# Changing a nanobody against glutathione transferase

Target, glutathione transferase: MAIKIYGIPMSTCTGRVLYTLKEKSLDYELVPVNLATGEHKHPQFLAKQPFGQIPVLENEGLTLFESRAISRYICDLSPKGEPLYGKTPEDRALVEQWLEVESQNFNPPISTIVFQLVFSKFRGLTPDQEVVESNLKKLDSVLAIYESHLASQDYLAGSFFSLADLSHVPYLHYLINVAKKGDVVTSKKNVSAWWEKISSRPAWQEVVAAAAAAP

Starting nanobody, numbered sequentially along the chain: QVQLVESGGGSVQAGGSLRLSCAASGTLSNVRFLGWFRQAPGKEREGVAALDVKYGATYYADSVKGRFTVSLDNAKNTVYLQMNSLKPEDTALYYCAAERGGESEFLGPHDFDYWGQGTQVTVSA

Computed backbone of the complex, before any changes:
């Protein structure tokens, strides 16, 4: 039984889902969506995702969107692979706490920087340096909190790698390796060590390799 | 459902200014990006400027940066494009567009859900 993921390999949100699937050792079919021709806004796609956005999961009659919700579903789908979502109610609560921090505090500044420097869809658009600098300051403030927190534990939710860590990886990858704005990470000892651990995992390397090989 | 109506186009001499308006009817509560596009005769439609309504970030094409400013008046449901130091190459039909929110990743023309009919800007030498 194949899980279907509608998306594109280079999407940050699709990458979050694919990374989760790889860590769980789950088979899937990536069904490409042609954003350049507006396939995501056609009626048949809007029936799956009413905002016309990727990724979308289909599995055994379930259609699900929002990459962070999809990743949670995948973790509960099978006991196989890496345990990412906490084994106790307490561990799960901590994973959920840091997932909310990612969504509400980390994502806004980092996504704005990446949109400015990497994902601009207007031909010939030039980054607004004041917007980039302002959001780098916001991101720096968020990561300073992470720095203090990671002084006493290996991962955000505890001594174990989880969805809380995983969910940060796609945007950090683009910030550091494509936008070349990694100083905000590498200037912080504990955040930098944490980034090295979560980005060097084989599952993520496979996602990156697949995105690089895509046509 | 959002309807977009542009106004403020016209003819101006090089070095002049124009302010385009785009009045939105209906709710903007689900709109993430408001943008301006243009199309000159014989050319593809190209992005000019955009505003992320949720986070306040602005985006500009390289050819207009420093000369054009996009802004939003929430009370009037109107987005503006202030165009200063106009050049003959700015001559085009200018469109307003809106994209609904969510896990948006790209700001291409196919990502925008609602479009106005356009307003002509002509810049003479």
């Amino acid at each position: 039984m194949a899980i279907k993921i509608y998306g594109i390999p280079m999407s940050t949100c699709t990458g979050r889902v694919l990374y989760t699937l790889k860590e769980k050792s789950l088979d899937y079919e990536l069904v490409p969506v042609n954003l350049a021709t507006g396939e995501h806004k056609h009626p048949q796609f809007l029936a799956k995702q009413p905002f016309g956005q990727i990724p979308v999961l289909e599995n055994e009659g379930l259609t699900l969107f929002e990459s962070r919700a999809i990743s949670r579903y995948i973790c509960d789908l099978s006991p196989k692979g890496e345990p990412l979502y906490g084994k106790t109610p307490e561990d799960r609560a901590l994973v959920e706490q840091w997932l909310e921090v990612e969504s509400q505090n980390f994502n806004p500044p980092i996504s704005t920087i990446v949109f400015q420097l990497v994902f601009s869809k207007f031909r010939g658009l030039t980054p607004d340096q004041e917007v980039v600098e302002s959001n780098l300051k916001k991101l720096d403030s968020v990561l300073a909190i992470y720095e203090s927190h990671l002084a006493s534990q290996d991962y955000l939710a505890g001594s174990f790698f989880s969805l809380a860590d995983l969910s940060h990886v796609p945007y950090l990858h683009y910030l550091i390796n494509v936008a070349k704005k990694g100083d905000v990470v590498t200037s912080k000892k504990n955040v930098s060590a944490w980034w090295e651990k979560i980005s060097s995992r084989p599952a993520w390397q496979e996602v990156v390799a697949a995105a690089a090989a895509a046509p | 459902q959002v309807q977009l109506v542009e106004s403020g186009g016209g003819s101006v001499q090089a070095g002049g200014s124009l302010r385009l308006s785009c009045a939105a009817s209906g709710t903007l509560s689900n709109v993430r990006f408001l943008g301006w596009f243009r199309q000159a005769p014989g050319k593809e439609r190209e992005g000019v400027a955009a505003l992320d309504v949720k986070y306040g970030a602005t985006y500009y094409a390289d050819s207009v940066k420093g000369r054009f400013t996009v802004s939003l008046d929430n009370a009037k449901n109107t987005v503006y494009l202030q165009m200063n130091s106009l050049k003959p190459e700015d001559t085009a039909l200018y469109y307003c567009a809106a994209e609904r929110g969510g896990e948006s990743e790209f700001l291409g023309p196919h990502d925008f859900d609602y479009w106005g009919q356009g307003t002509q800007v002509t810049v003479s030498a």

Nothing here was measured; all structures and effects on binding are computed predictions.

## Round 1: Tyrosine in place of His110

Per the predictions, tyrosine in place of His110 in the binder's CDR3 appeared to be neutral. Both rings lay against target Ala36, Thr37 and Gly38, but only histidine hydrogen-bonded to the Ala36 backbone, suggesting that this bond was dispensable. The starting design remained the baseline, the best design so far.

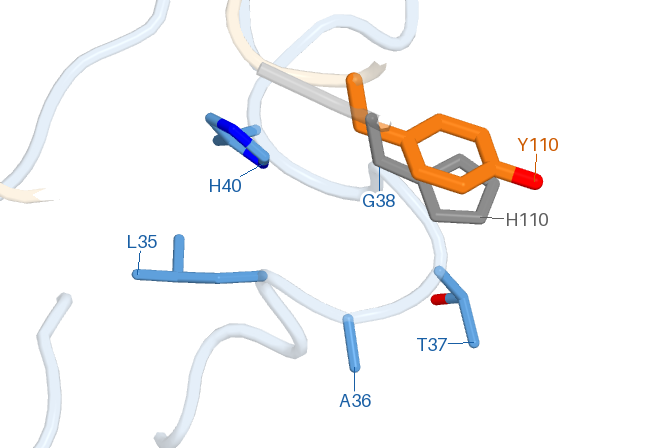
Tyrosine (orange) in place of His110 (gray), with target Leu35 to Gly38 and His40 (blue). Only one of the repeated predictions is pictured each time, with dashes for its possible hydrogen bonds; the discussion ignores those that don't recur across predictions.

## Round 2: Aspartate in place of Glu103

As far as predicted binding went, aspartate in place of Glu103 in CDR3 was highly detrimental. Glutamate had nestled against target Cys13, Glu66 and Ser67, hydrogen-bonded to Gln53 and Ser67, and formed a salt bridge with Arg68. Aspartate offers the same charge with less reach, but the variant could not be placed reliably, leaving the cause uncertain. Glutamate stayed.

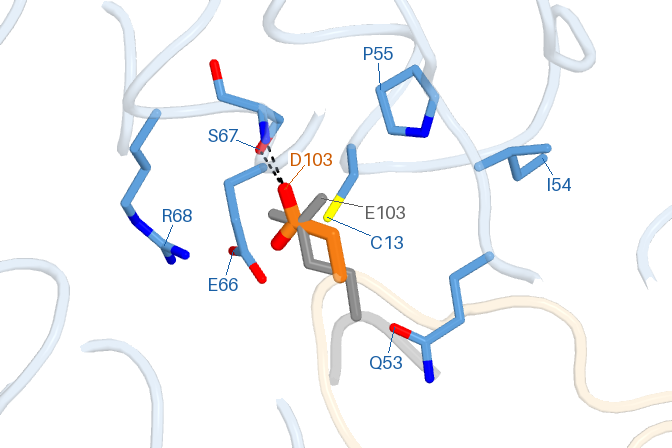
Aspartate in place of Glu103, with target Cys13, Gln53, Glu66, Ser67 and Arg68.

## Round 3: Methionine in place of Ser104

The predicted consequence of methionine in place of Ser104 in CDR3 was strengthened binding. Either residue only grazed target Gln53 and Phe115, so direct contacts did not explain the gain. Nearby, binder Glu105 gained packing against target Ile54 while binder Phe106 left target Ile8, hinting that the loop had resettled. Met104 entered the baseline.

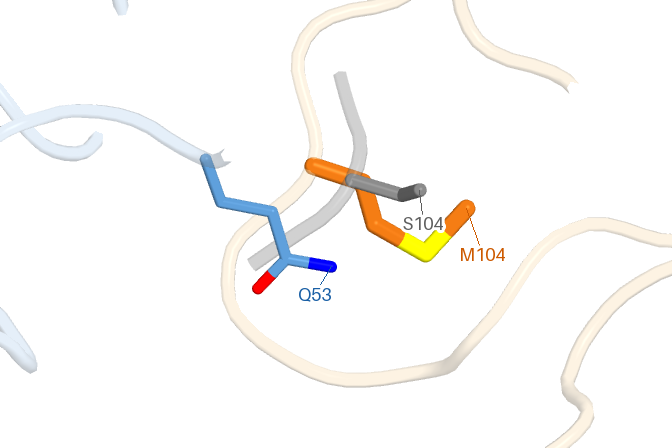
Methionine in place of Ser104, with target Gln53.

## Round 4: Tyrosine in place of His110, with Met104

In the modelling, tyrosine in place of His110 appeared to boost binding. As before, it kept the packing against target Ala36, Thr37 and Gly38 and gave up the hydrogen bond to Ala36. These contacts did not account for the different outcome, although Met104 may have made the loop more hospitable to the larger ring. Tyr110 was carried forward.

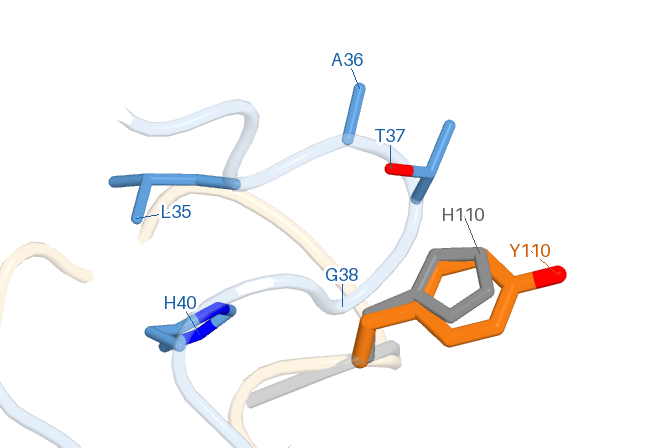
Tyrosine in place of His110, with target Ala36, Thr37 and Gly38.

## Round 5: Leucine in place of Gly101

For computed binding, leucine in place of Gly101 in CDR3 was severely detrimental. The glycine backbone had hydrogen-bonded to target Gln53, whereas leucine yielded no trustworthy complex. Glycine permits backbone angles that other residues resist, and the loop may have needed that freedom. The change was dropped.

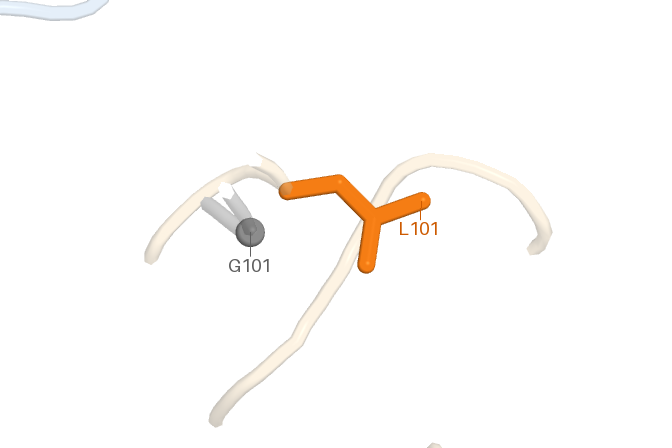
Leucine in place of Gly101, with no target residue near enough to draw.

## Round 6: Leucine in place of Ala57

The expected consequence of leucine in place of Ala57 in CDR2 was greatly weakened binding. Alanine had made only glancing contact with target Thr112, Gln116 and Val131; with leucine, the binder's position became uncertain. Perhaps the space admitted a methyl group but not a branched chain. Alanine was retained.

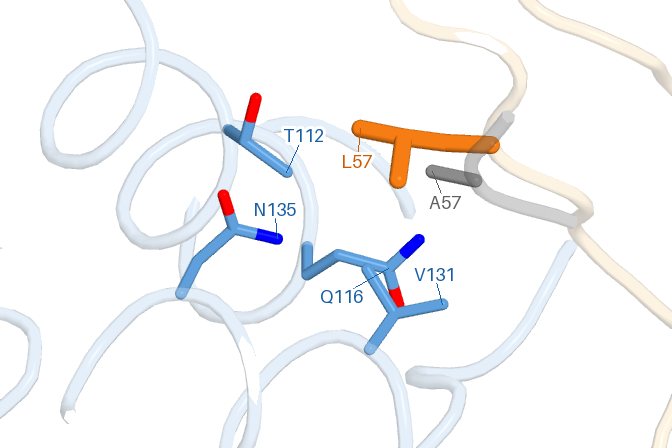
Leucine in place of Ala57, with target Thr112, Gln116, Val131 and Asn135.

## Round 7: Arginine in place of Tyr59

Per the calculations, arginine in place of Tyr59 in CDR2 appeared to compromise binding badly. Tyrosine had rested against target Phe115, Gln116, Ser120 and Leu125, and no convincing arrangement emerged with arginine. A flexible, charged chain probably suited this partly hydrophobic patch less well than a flat ring. The baseline stood.

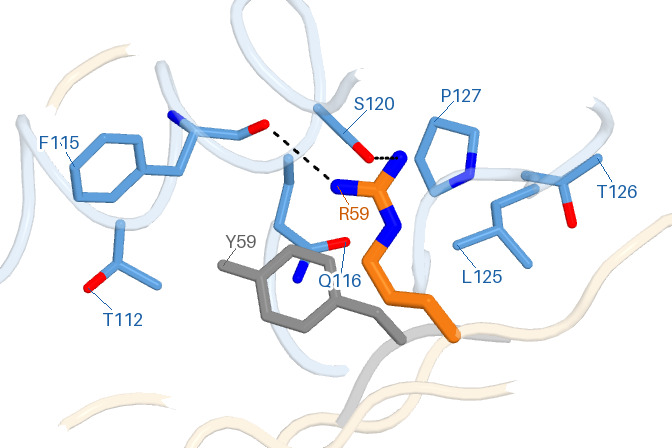
Arginine in place of Tyr59, with target Phe115, Gln116, Ser120 and Leu125.

## Round 8: Serine in place of Asp113

As far as modelled binding went, serine in place of Asp113 in CDR3 was strongly detrimental. A salt bridge to target Lys41 became a hydrogen bond, and the binder's framework lost hydrogen bonds to target Arg123 and Thr126. Binder Glu99 paired with Lys41 instead, and Glu105 gained contacts with target Thr12, without making up the loss. The original charge pair may have helped align the wider interface, and Asp113 stayed.

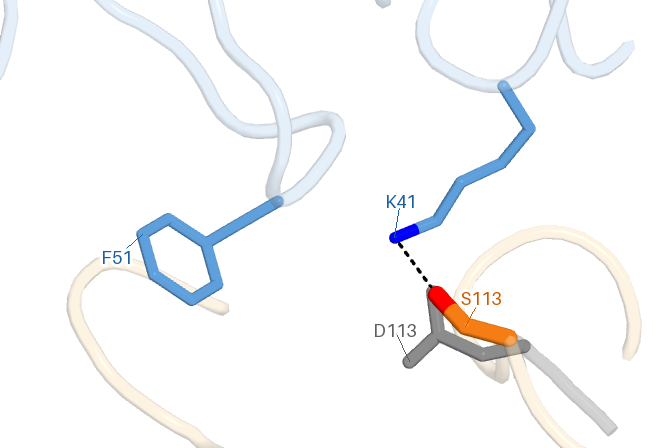
Serine in place of Asp113, with target Lys41 and Phe51.

## Round 9: Tyrosine in place of Gly108

The computed consequence of tyrosine in place of Gly108 in CDR3 was much weaker binding. Glycine had hydrogen-bonded through its backbone to target Arg123, while the variant had no dependable placement. So close an approach plausibly left no room for a ring. The change was discarded.

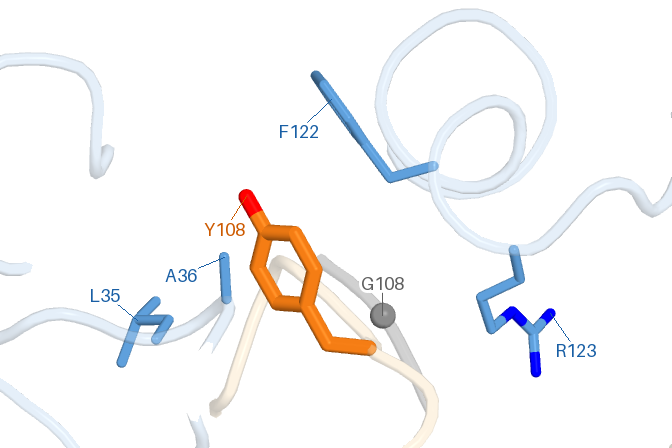
Tyrosine in place of Gly108, with target Leu35, Ala36, Phe122 and Arg123.

## Round 10: Aspartate in place of Glu103, with Met104 and Tyr110

According to the predictions, aspartate in place of Glu103 again appeared to compromise binding severely. In this baseline, glutamate formed salt bridges with both Arg16 and Arg68 of the target. Shorter reach may have mattered in this setting, but there was no reliable structure to confirm it. The baseline was unchanged.

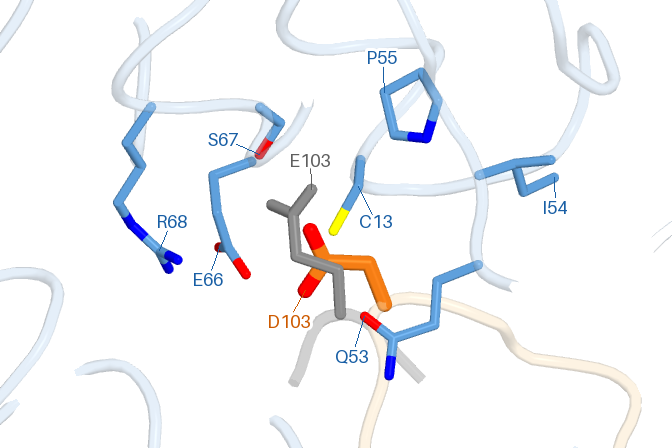
Aspartate in place of Glu103, with target Cys13, Glu66, Ser67 and Arg68.

## Round 11: Methionine in place of Ala50

For predicted binding, methionine in place of Ala50 in CDR2 was beneficial. Both residues merely brushed target Leu125, so the contacts offered no explanation; better packing within the nanobody was one possibility. Met50 joined Met104 and Tyr110 in the baseline.

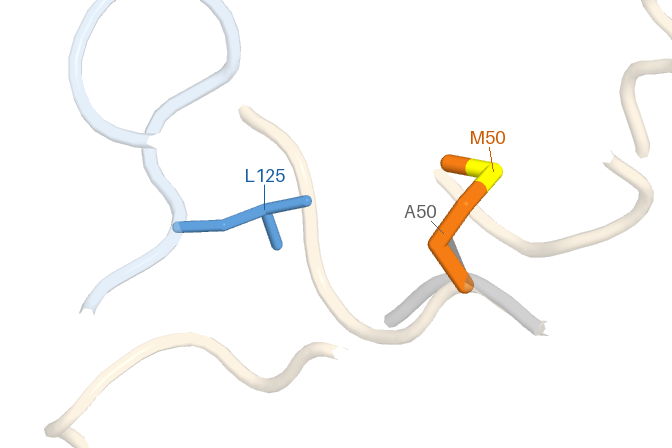
Methionine in place of Ala50, with target Leu125.

## Round 12: Tyrosine in place of Phe106

The modelled consequence of tyrosine in place of Phe106 in CDR3 was weakened binding. Phenylalanine had pressed against target Phe115, Phe119, Ser120 and Arg123, but tyrosine kept only the aromatic partners. Binder Leu107 also left target Phe119, and binder Gly108 lost its bond to Arg123. The added hydroxyl may have shifted the ring in these largely nonpolar surroundings. Phe106 was kept.

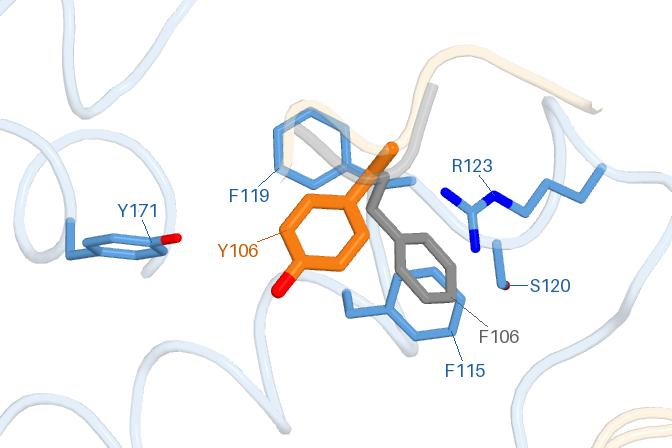
Tyrosine in place of Phe106, with target Phe115, Phe119, Ser120, Arg123 and Tyr171.

## Round 13: Lysine in place of Arg100

Per the modelling, lysine in place of Arg100 in CDR3 appeared to be neutral. Lysine preserved the packing against target Phe51 and the hydrogen bond to the Pro50 backbone. The bond to the Phe51 backbone disappeared, as did that between binder Gly108 and target Arg123. Lysine also avoided arginine's close approach to positively charged target Lys41, perhaps offsetting those losses. The baseline kept arginine.

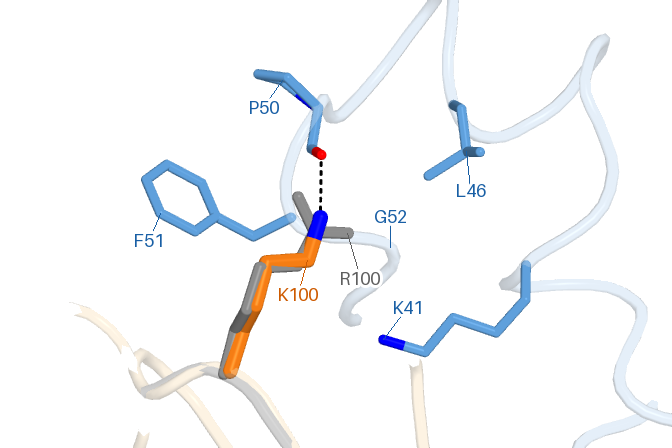
Lysine in place of Arg100, with target Lys41, Pro50 and Phe51.

## Round 14: Tryptophan in place of Asp111

As far as expected binding went, tryptophan in place of Asp111 in CDR3 was highly detrimental. Aspartate had hydrogen-bonded to target His40 and formed a salt bridge with Arg123; tryptophan simply lay against both and Leu35. Among other shifts, binder Gly47 lost its backbone bond to Arg123. New packing here and elsewhere apparently could not replace the polar links, so aspartate remained.

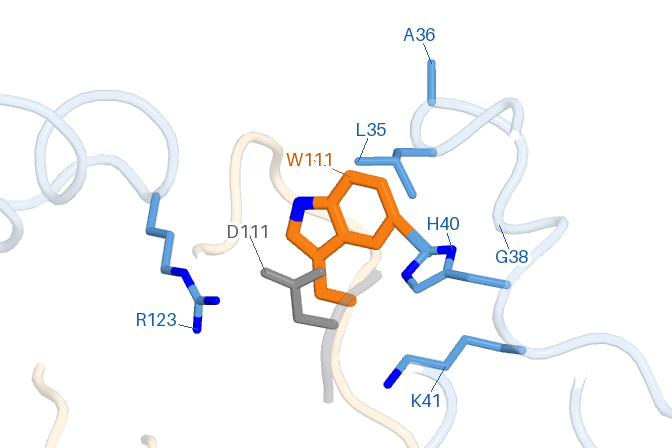
Tryptophan in place of Asp111, with target Leu35, His40 and Arg123.

## Round 15: Aspartate in place of Glu103, with Met50, Met104 and Tyr110

The predicted consequence of aspartate in place of Glu103 was, this time, preserved binding. Aspartate lost the salt bridges to target Arg16 and Arg68 but retained the hydrogen bonds to Gln53 and Ser67 and added packing against Pro55. Binder Arg100 also gained a backbone bond to Gln53. Only Met50 distinguished this baseline from that of round 10, suggesting that it made the shorter acid tolerable, although the contacts did not show how. Without a gain, the change was not adopted.

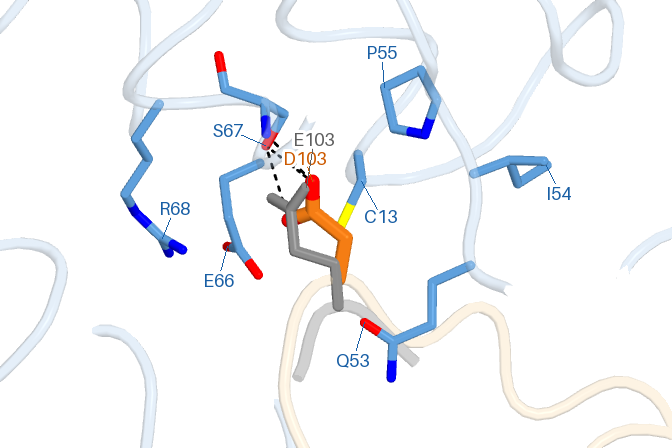
Aspartate in place of Glu103, with target Gln53, Pro55, Ser67 and Arg68.

## Round 16: Serine in place of Gly101

In the calculations, serine in place of Gly101 appeared to compromise binding greatly. The backbone bond to target Gln53 survived, while binder Thr58 lost its bond to target Gln116 and binder Asp62 gained one to target Thr126. These shifts did not readily explain so large a penalty. Since leucine had also fared poorly, the loop probably disfavored a side chain here. Glycine stayed.

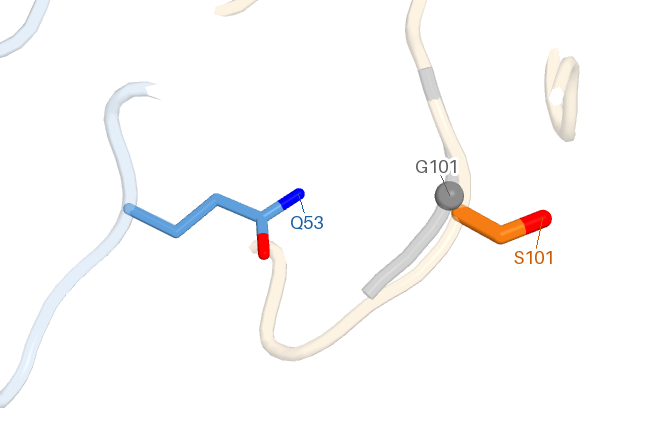
Serine in place of Gly101, with target Gln53.

## Round 17: Phenylalanine in place of Arg32

For modelled binding, phenylalanine in place of Arg32 in CDR1 was severely detrimental. Arginine had only skimmed target Phe115, yet the variant could not be positioned with any certainty. That slight contact did not explain the loss; arginine may instead have supported the binder's own loops. The change was rejected.

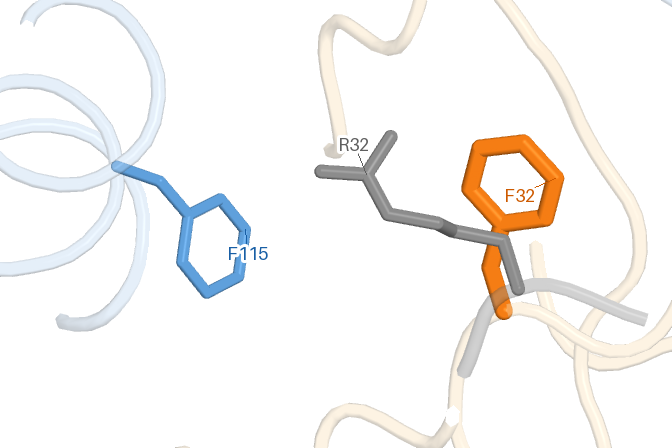
Phenylalanine in place of Arg32, with target Phe115.

## Met50, Met104 and Tyr110 together

The best design carried methionine in place of both Ala50 and Ser104, and tyrosine in place of His110. It was predicted to bind far better than the start, with a confidently modelled interface.

Final nanobody: QVQLVESGGGSVQAGGSLRLSCAASGTLSNVRFLGWFRQAPGKEREGVAMLDVKYGATYYADSVKGRFTVSLDNAKNTVYLQMNSLKPEDTALYYCAAERGGEMEFLGPYDFDYWGQGTQVTVSA

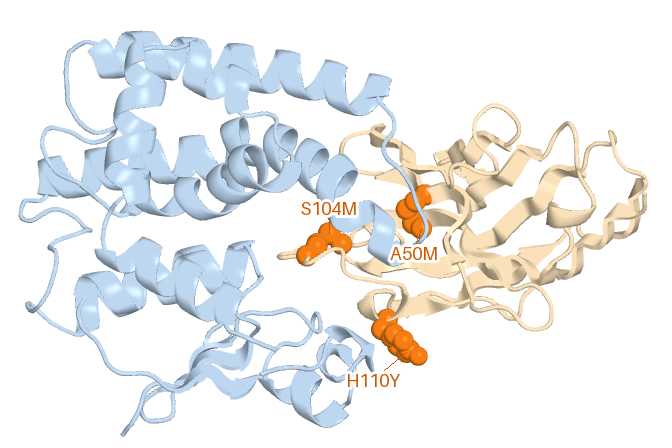
The final complex, with the target pale blue, the binder pale orange and the changed side chains Met50, Met104 and Tyr110 as orange spheres.

For this target, the predictions favored aromatic packing by binder Tyr59 and Phe106 around target Phe115, and acids at binder positions 111 and 113 facing target His40, Arg123 and Lys41. Glutamate was the safer acid at binder position 103, beside target Ser67, since aspartate was tolerated only once Met50 was present. Framework hydrogen bonds to target Arg123 and Thr126 extended the interface.

The predicted gains came from methionines at the lightly contacting binder positions 50 and 104 and, with Met104 present, tyrosine at 110. Position 100 accepted arginine or lysine. The predictions favored keeping Gly101, Gly108, a small Ala57 and Arg32, and avoiding arginine at 59, an added hydroxyl at 106 and loss of the acid at 111 or 113.